Scientist: The target is a peptidoglycan-recognition protein from mosquitoes, and the binder is a nanobody, both numbered sequentially along the chain shown.

Target: MPTFGRIFVLVISLHAWTVLSQDSNGCPNIIKRAGWSASKSTNVTYQIKPVQYVVIHHTATQSCNEMPVCKEIVKSIQDQHQKNNQWSDIGYNFLIANGGNAYEGIGWHRVGAHTRGYNVKSIGIAFIGDFTKDLPSAKALRAVHKLLQCGVNMGELDKNYQLYGARQISATASPGKALYNELQEWDHYDSSPVL

Starting nanobody: QVQLVESGGGLVQAGGSLRLSCTASGRTSSLSYMAWFRQAPGKEREFLATVKVSSGSTYYMDSVKGRFTISRDKGKNTVYLQMDSLKPEDTAVYYCTALEKIPPFEMYWGQGTQVTVSS

This is the structural model for those sequences.
């Protein structure tokens, strides 16, 4: 029985599968809504493209590294937003975990509920955790930069998009002082949102 | 308030052309963008094209780029969608939308106009 043929077929199948699943736009690993058992939206408002603004939040929850814990936190946030706030869905477009995965919230194509007065023209990205005193992990920071570039590459974000921390727009501590200080070093950071 | 009214839908043969219009009324000087979406039966509404009111700059989804053209008549507060080389897959209700210039960027929708492309 030829050992080479079986090993070769197995290796080719694995490499072909992984190559076919690779995102050519350089996106981070994104856990889709089904992957964290998202409930359906109760109402949908659609995003006009390309989106001009990004607003960075933190969830002010515990942080997480491992996917099972992170999925529970994302699902809990959706439940809170739908049940307690009576919103149509989770308010963030995406969430970023310290383990380096992104989680699809309401996604690229729908208007979120993350930043009063800015939802319609922005993508809201929340880091999972409280970043008042500490930064997100290096993996999380790399993931958000990949997500933003991916959004530009796909035409979801304007190539000249402007980026804000939520506290520049609303009366909130979000995304936390440590993370907010970091955002000010980012190329697309803008100090003067129209209010 | 702004009201949007689409027109120009109808039945057209595959390979044919159709021009949709969307006329804005009310406080139209407050608008920054006007755009077209469509929704096929059983599918989610999808973005097609946008025009920036101030500059006339346009953006298109890849699926319609080269076949559809968005344009604007500034004097009539009207945006057009010229649709060429139509396919049965383009059958949908077509919606106009517009955004205001400043926060909260109020978004307005028309009632839609039906486009049917026969084989």
């Amino acid at each position: 029985m030829p050992t080479f043929g079986r090993i070769f077929v197995l290796v080719i199948s694995l490499h072909a599968w992984t190559v076919l699943s690779q995102d050519s736009n350089g996106c981070p690993n994104i856990i889709k809504r089904a992957g964290w058992s998202a409930s359906k939206s109760t109402n949908v408002t659609y995003q006009i493209k390309p989106v001009q603004y990004v607003v960075i939040h933190h969830t002010a929850t515990q942080s997480c590294n491992e996917m099972p814990v992170c999925k529970e936190i994302v699902k809990s946030i959706q439940d809170q937003h739908q049940k307690n706030n009576q919103w149509s869905d989770i308010g963030y477009n995406f969430l970023i975990a310290n383990g380096g995965n992104a989680y699809e919230g309401i996604g690229w194509h729908r208007v979120g509920a993350h930043t009063r007065g800015y939802n319609v023209k922005s993508i809201g990205i929340a880091f999972i955790g409280d970043f008042t005193k500490d930064l997100p992990s290096a993996k999380a920071l790399r993931a958000v930069h990949k997500l933003l570039q991916c959004g530009v590459n796909m035409g979801e974000l304007d190539k000249n998009y402007q980026l804000y921390g939520a506290r520049q727009i609303s009366a909130t501590a979000s995304p936390g002082k440590a993370l907010y200080n970091e955002l000010q070093e980012w190329d697309h950071y803008d100090s003067s949102p129209v209010l | 308030q702004v009201q949007l009214v689409e027109s120009g839908g109808g039945l057209v043969q595959a390979g044919g052309s159709l021009r949709l219009s969307c006329t804005a009324s009310g406080r139209t000087s407050s608008l920054s963008y006007m755009a077209w979406f469509r929704q096929a039966p059983g599918k989610e509404r999808e973005f097609l094209a946008t025009v920036k009111v101030s500059s006339g700059s346009t953006y298109y989804m890849d699926s319609v780029k080269g076949r559809f053209t968005i344009s604007r008549d500034k004097g009539k507060n009207t945006v057009y969608l010229q649709m060429d080389s139509l396919k049965p897959e383009d059958t949908a209700v077509y919606y106009c939308t517009a955004l205001e210039k400043i926060p909260p960027f109020e978004m307005y929708w028309g009632q839609g106009t039906q486009v049917t492309v026969s084989s």

Where do they meet?

Colleague: Mostly on target loops. Target Y46 and I48 lie against the nanobody's framework, K49 and P50 meet CDR2, and Q52 meets CDR1. CDR3 also touches I48 and covers Y53, G117, Y118, V120, K121 and V194. All structures and binding effects here come from computation, not experiment.

Scientist: What happens with F to Y at position 105 and M to Y at position 107, both in CDR3?

Colleague: The candidate scores far below the start. F105 originally rests against target Y53, Y118, V120 and K121, and M107 against I48 and V120. Added polarity or bulk may disturb this patch, but no reliable pose emerges to show how.

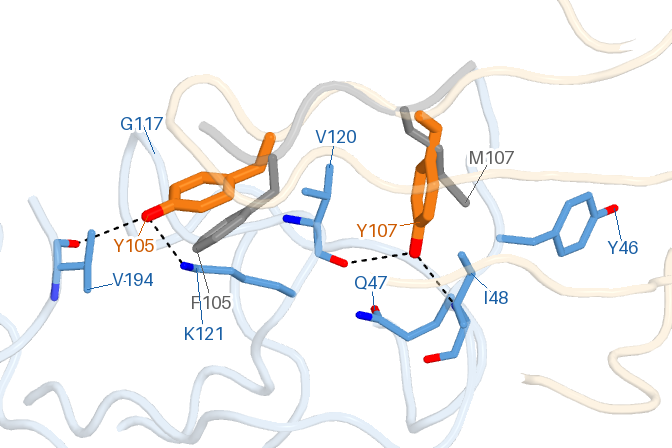
Tyrosines at binder positions 105 and 107 near target I48, V120 and K121, with old side chains gray, new ones orange and target residues blue. In every panel, a dashed line is a polar contact in that particular model; some don't hold up in repeat predictions, and the text doesn't count them.

Scientist: And A to Y at position 35 with F to L at position 105?

Colleague: The calculation strongly disfavors it, and the binder's placement is uncertain. Small A35, in CDR1, touches target I48, where tyrosine may not fit. Position 105 also loses its ring, so either replacement could be responsible.

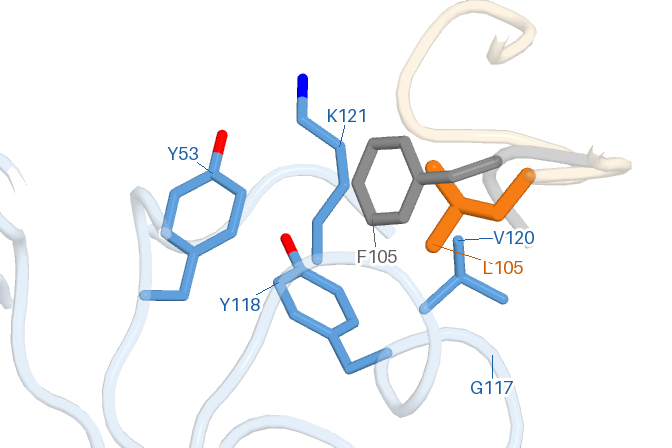
F to L at position 105, overlaid on the earlier pose, near target Y53, Y118 and K121.

Scientist: What about P to I at position 103 alone?

Colleague: It ranks much lower than the start. This CDR3 proline touches target Y118 and V194, whereas isoleucine meets G117, Y118 and L195. Binder L99 gains target V120, but binder P104 loses G117. Removing proline may alter the loop, though these contacts hardly explain so large a drop.

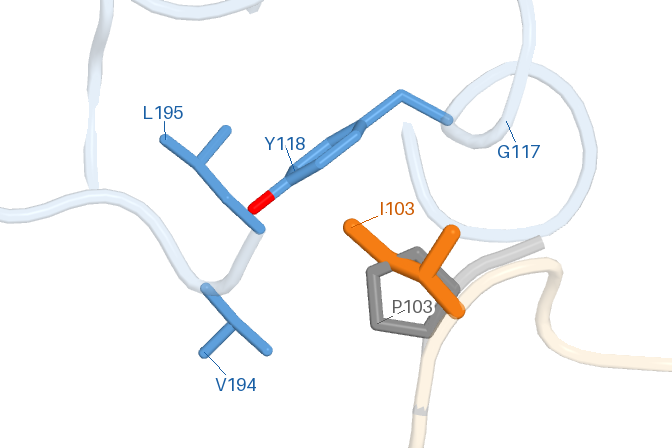
P to I at position 103 beside target G117, Y118, V194 and L195.

Scientist: Suppose we take L to N at position 99 and F to H at position 105?

Colleague: That scores far below the start, with no dependable pose. L99, in CDR3, normally lies against target I48 and K121. Both replacements put polar groups where hydrophobic ones meet the target, which plausibly makes burial costlier.

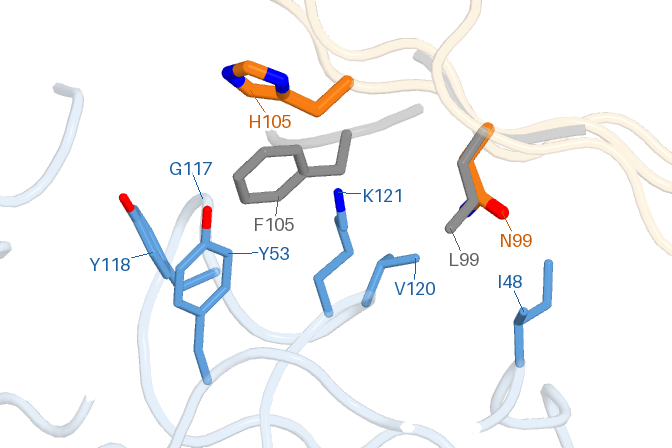
N99 and H105 of the binder, overlaid on the earlier pose, near target I48, Y118 and K121.

Scientist: How about Y to F at position 59 with P to R at position 103?

Colleague: This candidate ranks higher and becomes the best design so far. In CDR2, F59 keeps the tyrosine's contacts with target K49, P50 and G155. R103 hydrogen-bonds to the backbone of target R116 and lies along G117, Y118 and L195. That reach may help, although binder Y33 loses target K121 and F105 loses V120. The pair alone cannot apportion credit.

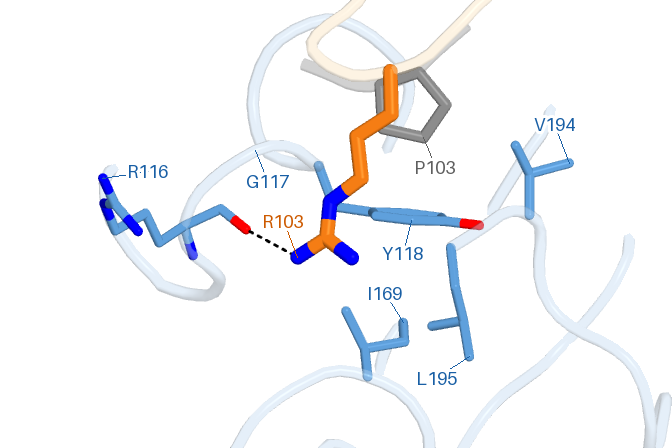
P to R at position 103 among target R116, G117, Y118 and L195.

Scientist: What does the reversal, F to Y at position 59, do?

Colleague: It scores below the best design so far, so phenylalanine contributes in its own right. Both rings touch target K49, P50 and G155, leaving the difference unexplained by contacts. Perhaps the hydroxyl sheds water without finding a good partner.

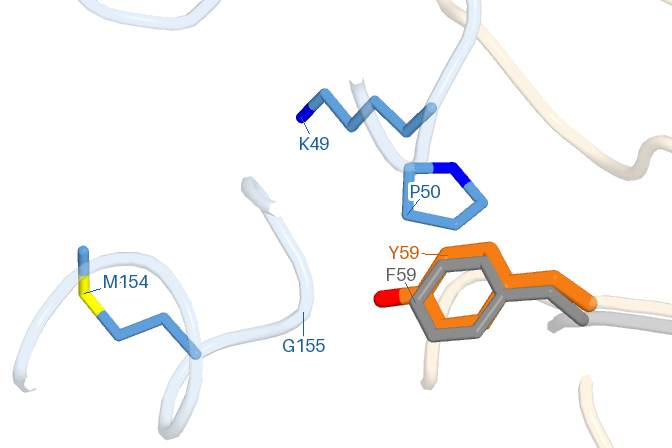
F to Y at position 59 beside target K49, P50 and G155.

Scientist: And F to L at position 105 by itself?

Colleague: The calculation disfavors it. Leucine keeps target K121 and picks up V120, but gives up Y53 and Y118. Binder L99 shifts from target I48 to V120, and R103 loses Y118. A flat ring seems better suited to spanning the two target tyrosines.

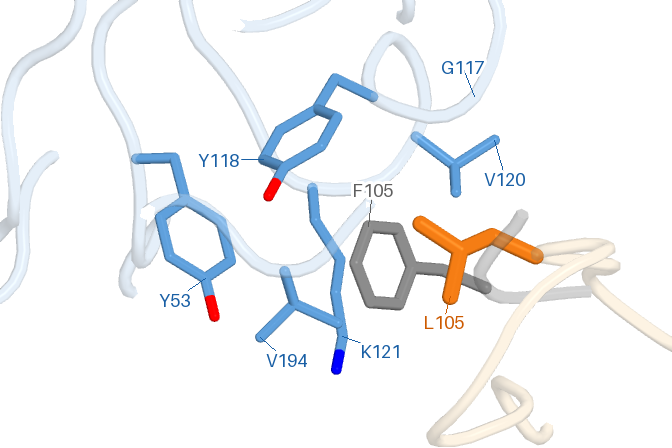
F to L at position 105 among target Y53, Y118, V120 and K121.

Scientist: What of T to I at position 50 with R to W at position 103?

Colleague: It ranks far lower than the best design so far, without a trustworthy pose. T50, in CDR2, only grazes target I48, K49 and P50. Tryptophan cannot mimic arginine's flexible reach to the R116 backbone, and both replacements add bulk, but their effects are inseparable.

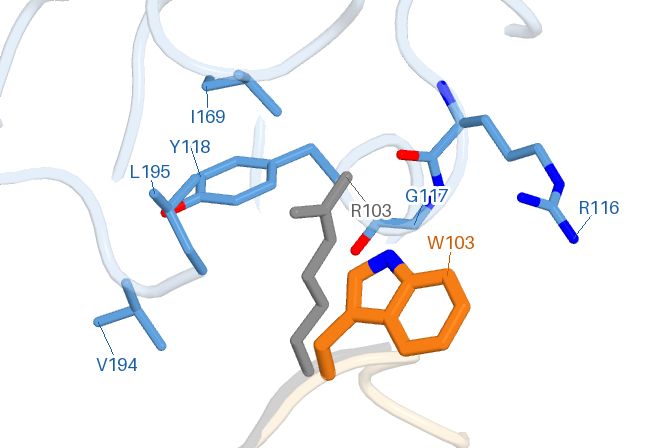
R to W at position 103, overlaid on the earlier pose, near target R116, Y118 and L195.

Scientist: What happens with T to W at position 97?

Colleague: The calculation strongly disfavors that, and cannot place the binder reliably. T97 sits at the base of CDR3 against target I48. Several binder side chains already surround that isoleucine, so tryptophan probably overfills the space.

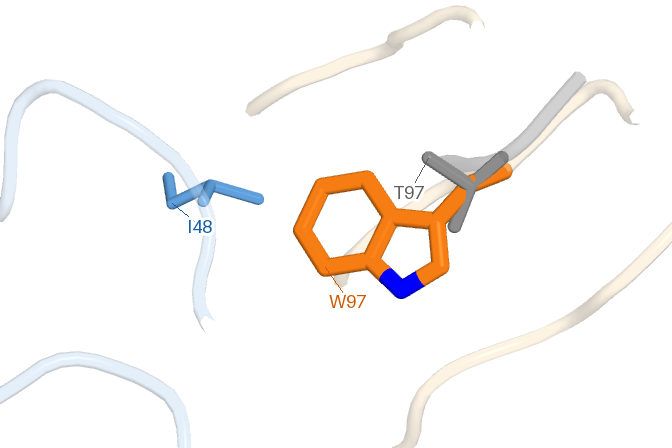
T to W at position 97 beside target I48.

Scientist: And L to M at position 99 with F to I at position 105?

Colleague: The pair scores below the best design so far. M99 trades target I48 and K121 for V120. I105 touches V120 and K121 but misses Y53 and Y118, while binder P104 loses G117. Hydrophobicity alone seems insufficient, and shape probably matters too.

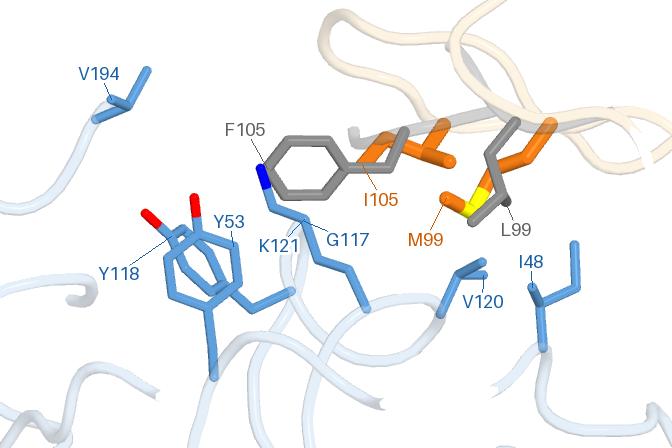
Binder M99 and I105 near target I48, Y53, Y118 and V120.

Scientist: How does A to F at position 35 fare with T to G at position 50?

Colleague: It ranks much lower, and no clear pose results. Another large ring at 35 may crowd target I48, while glycine removes the side chain near K49 and P50 and may loosen the binder's backbone. Neither effect is isolated.

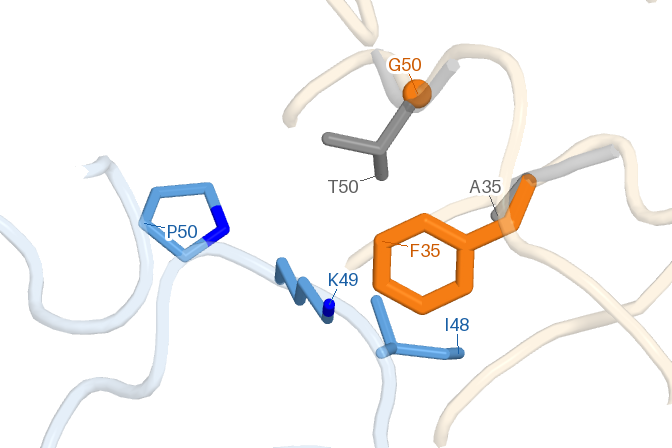
Binder F35 and G50, overlaid on the earlier pose, near target I48, K49 and P50.

Scientist: What about Y to H at position 33 and M to Q at position 107?

Colleague: The calculation favors this candidate, making it the best design so far. H33, in CDR1, loses the tyrosine's hydrogen bond to target Q52 and only brushes Q52 and K121, while neighboring S32 gains a hydrogen bond to K121. Q107 retains methionine's contacts with target I48 and V120, and its amide bonds to the Y46 backbone. The new bonds may outweigh the lost one, though neither replacement can claim the gain alone.

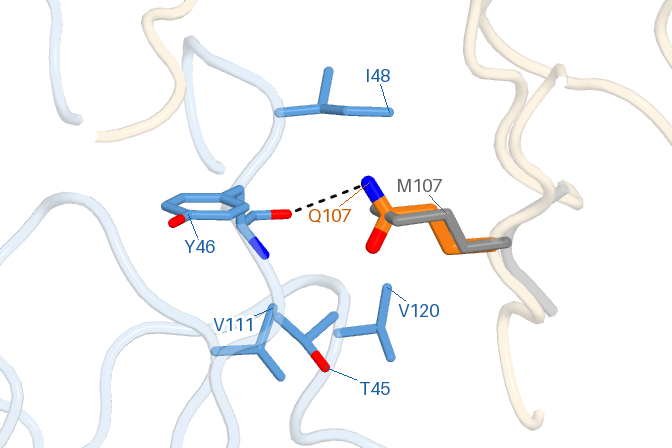
M to Q at position 107 beside target Y46, I48 and V120.

Scientist: Then L to I at position 99 with Q to T at position 107?

Colleague: That scores below the best design so far. I99 keeps target I48 and K121 and adds V120, and R103 gains a bond to the target's I169 backbone. However, T107 loses the Y46 bond and scarcely reaches I48 or V120, suggesting that threonine is too short.

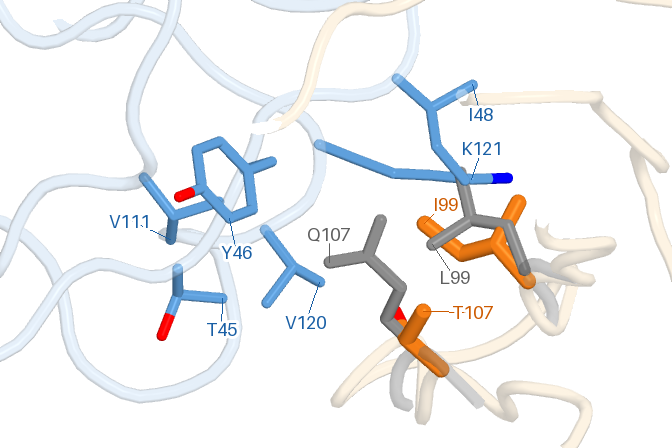
Binder I99 and T107 near target Y46, I48, V120 and K121.

Scientist: And K to R at position 101 with P to A at position 104?

Colleague: This CDR3 pair ranks lower. R101 makes a backbone hydrogen bond to target K121, which the lysine only skims, but A104 has no lasting contact where proline touches G117. The bonds from binder S32 to K121 and R103 to R116 vanish, as does L99's contact with I48. Proline may be holding the loop in shape.

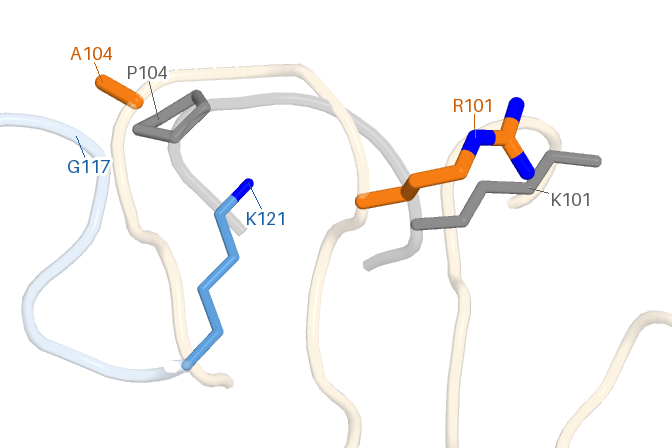
Binder R101 and A104 near target G117 and K121.

Scientist: What does R to I at position 103 do?

Colleague: It scores above the best design so far and takes its place. Isoleucine gives up the bond to target R116 but nestles against Y118, V194 and L195, a hydrophobic surface. Binder F105 gains a backbone-to-backbone bond with G117, and T50 now touches I48 and bonds to the K49 backbone. Isoleucine here is strongly disfavored in the starting design, so its value apparently depends on the replacements at 33, 59 or 107.

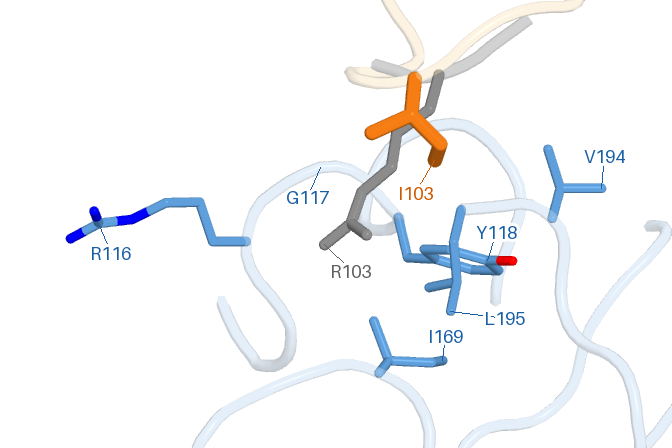
R to I at position 103 among target R116, Y118, V194 and L195.

Scientist: How about H to K at position 33 with F to Y at position 59?

Colleague: The candidate ranks far lower. H33 has settled against target Q52, whereas lysine bonds to the P50 backbone. Y59 keeps K49 and P50 but loses G155. Binder T50 loses its hold on I48 and K49, and F105 its bond with G117. Tyrosine at 59 is again a suspect, and lysine may dislike the nearby target lysines.

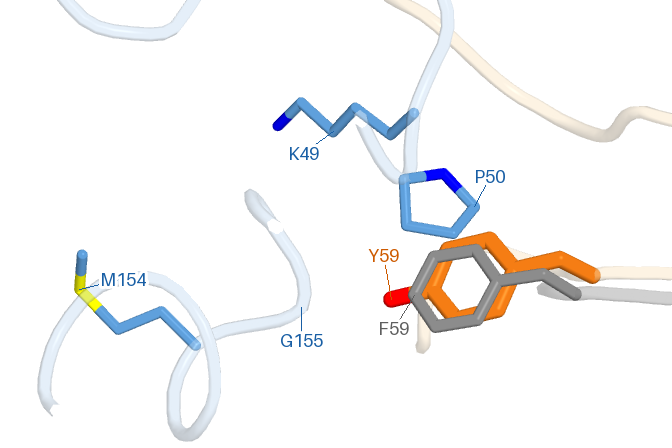
F to Y at position 59 near target K49, P50 and G155.

Scientist: And I to P at position 103 with F to Y at position 105?

Colleague: The calculation disfavors it. P103 keeps target Y118 and V194 but misses L195. Y105 retains Y53, Y118 and K121, yet loses V194 and G117, backbone bond included. Binder T50 again loses I48 and K49, and the E100 backbone no longer bonds to target K121. The loop seems less snugly seated.

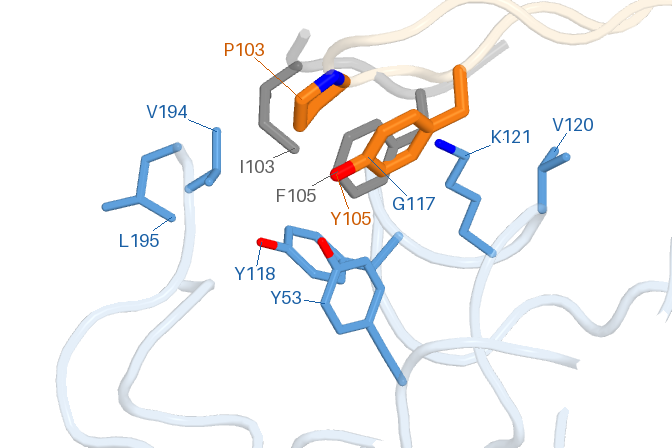
Binder P103 and Y105 near target Y53, G117, Y118, V194 and L195.

Scientist: Which design comes out best overall?

Colleague: The one carrying H33, F59, I103 and Q107. It scores far above the start, with a confidently predicted interface.

Final nanobody: QVQLVESGGGLVQAGGSLRLSCTASGRTSSLSHMAWFRQAPGKEREFLATVKVSSGSTFYMDSVKGRFTISRDKGKNTVYLQMDSLKPEDTAVYYCTALEKIIPFEQYWGQGTQVTVSS

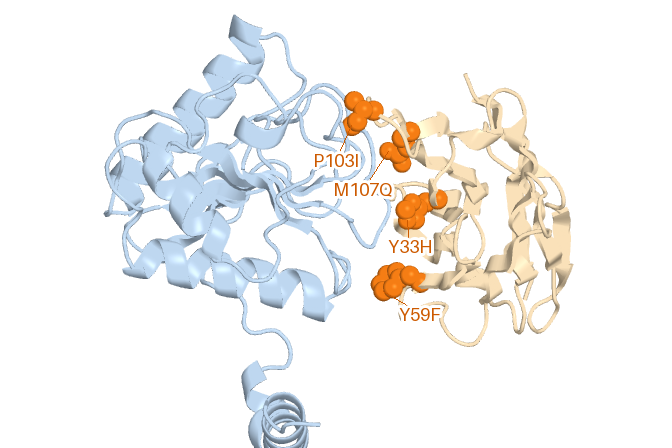
The final complex, with the target pale blue, the binder pale orange and side chains that differ from the start as orange spheres.

Scientist: So what does this target want from a binder?

Colleague: The predictions favor a close hydrophobic fit around target I48, from binder A35, F37, F47, T50, T97 and L99, with 35 and 97 kept small. Framework F37, E44, R45 and W109 meet target Y46, and E44 forms a salt bridge with R110.

They favor phenylalanine at 59 against target K49 and P50, and at 105 against Y53 and Y118. With the other replacements present, isoleucine at 103 suits the Y118, V194 and L195 patch. On evidence from paired replacements, they also favor histidine at 33, proline at 104 and a glutamine at 107 long enough to reach the Y46 backbone.

Avoid large rings crowding I48, a hydroxyl on the ring at 59, and aliphatic or more polar substitutes for F105. Judge position 103 in context, because the same side chain can rank very differently as the rest of the binder changes.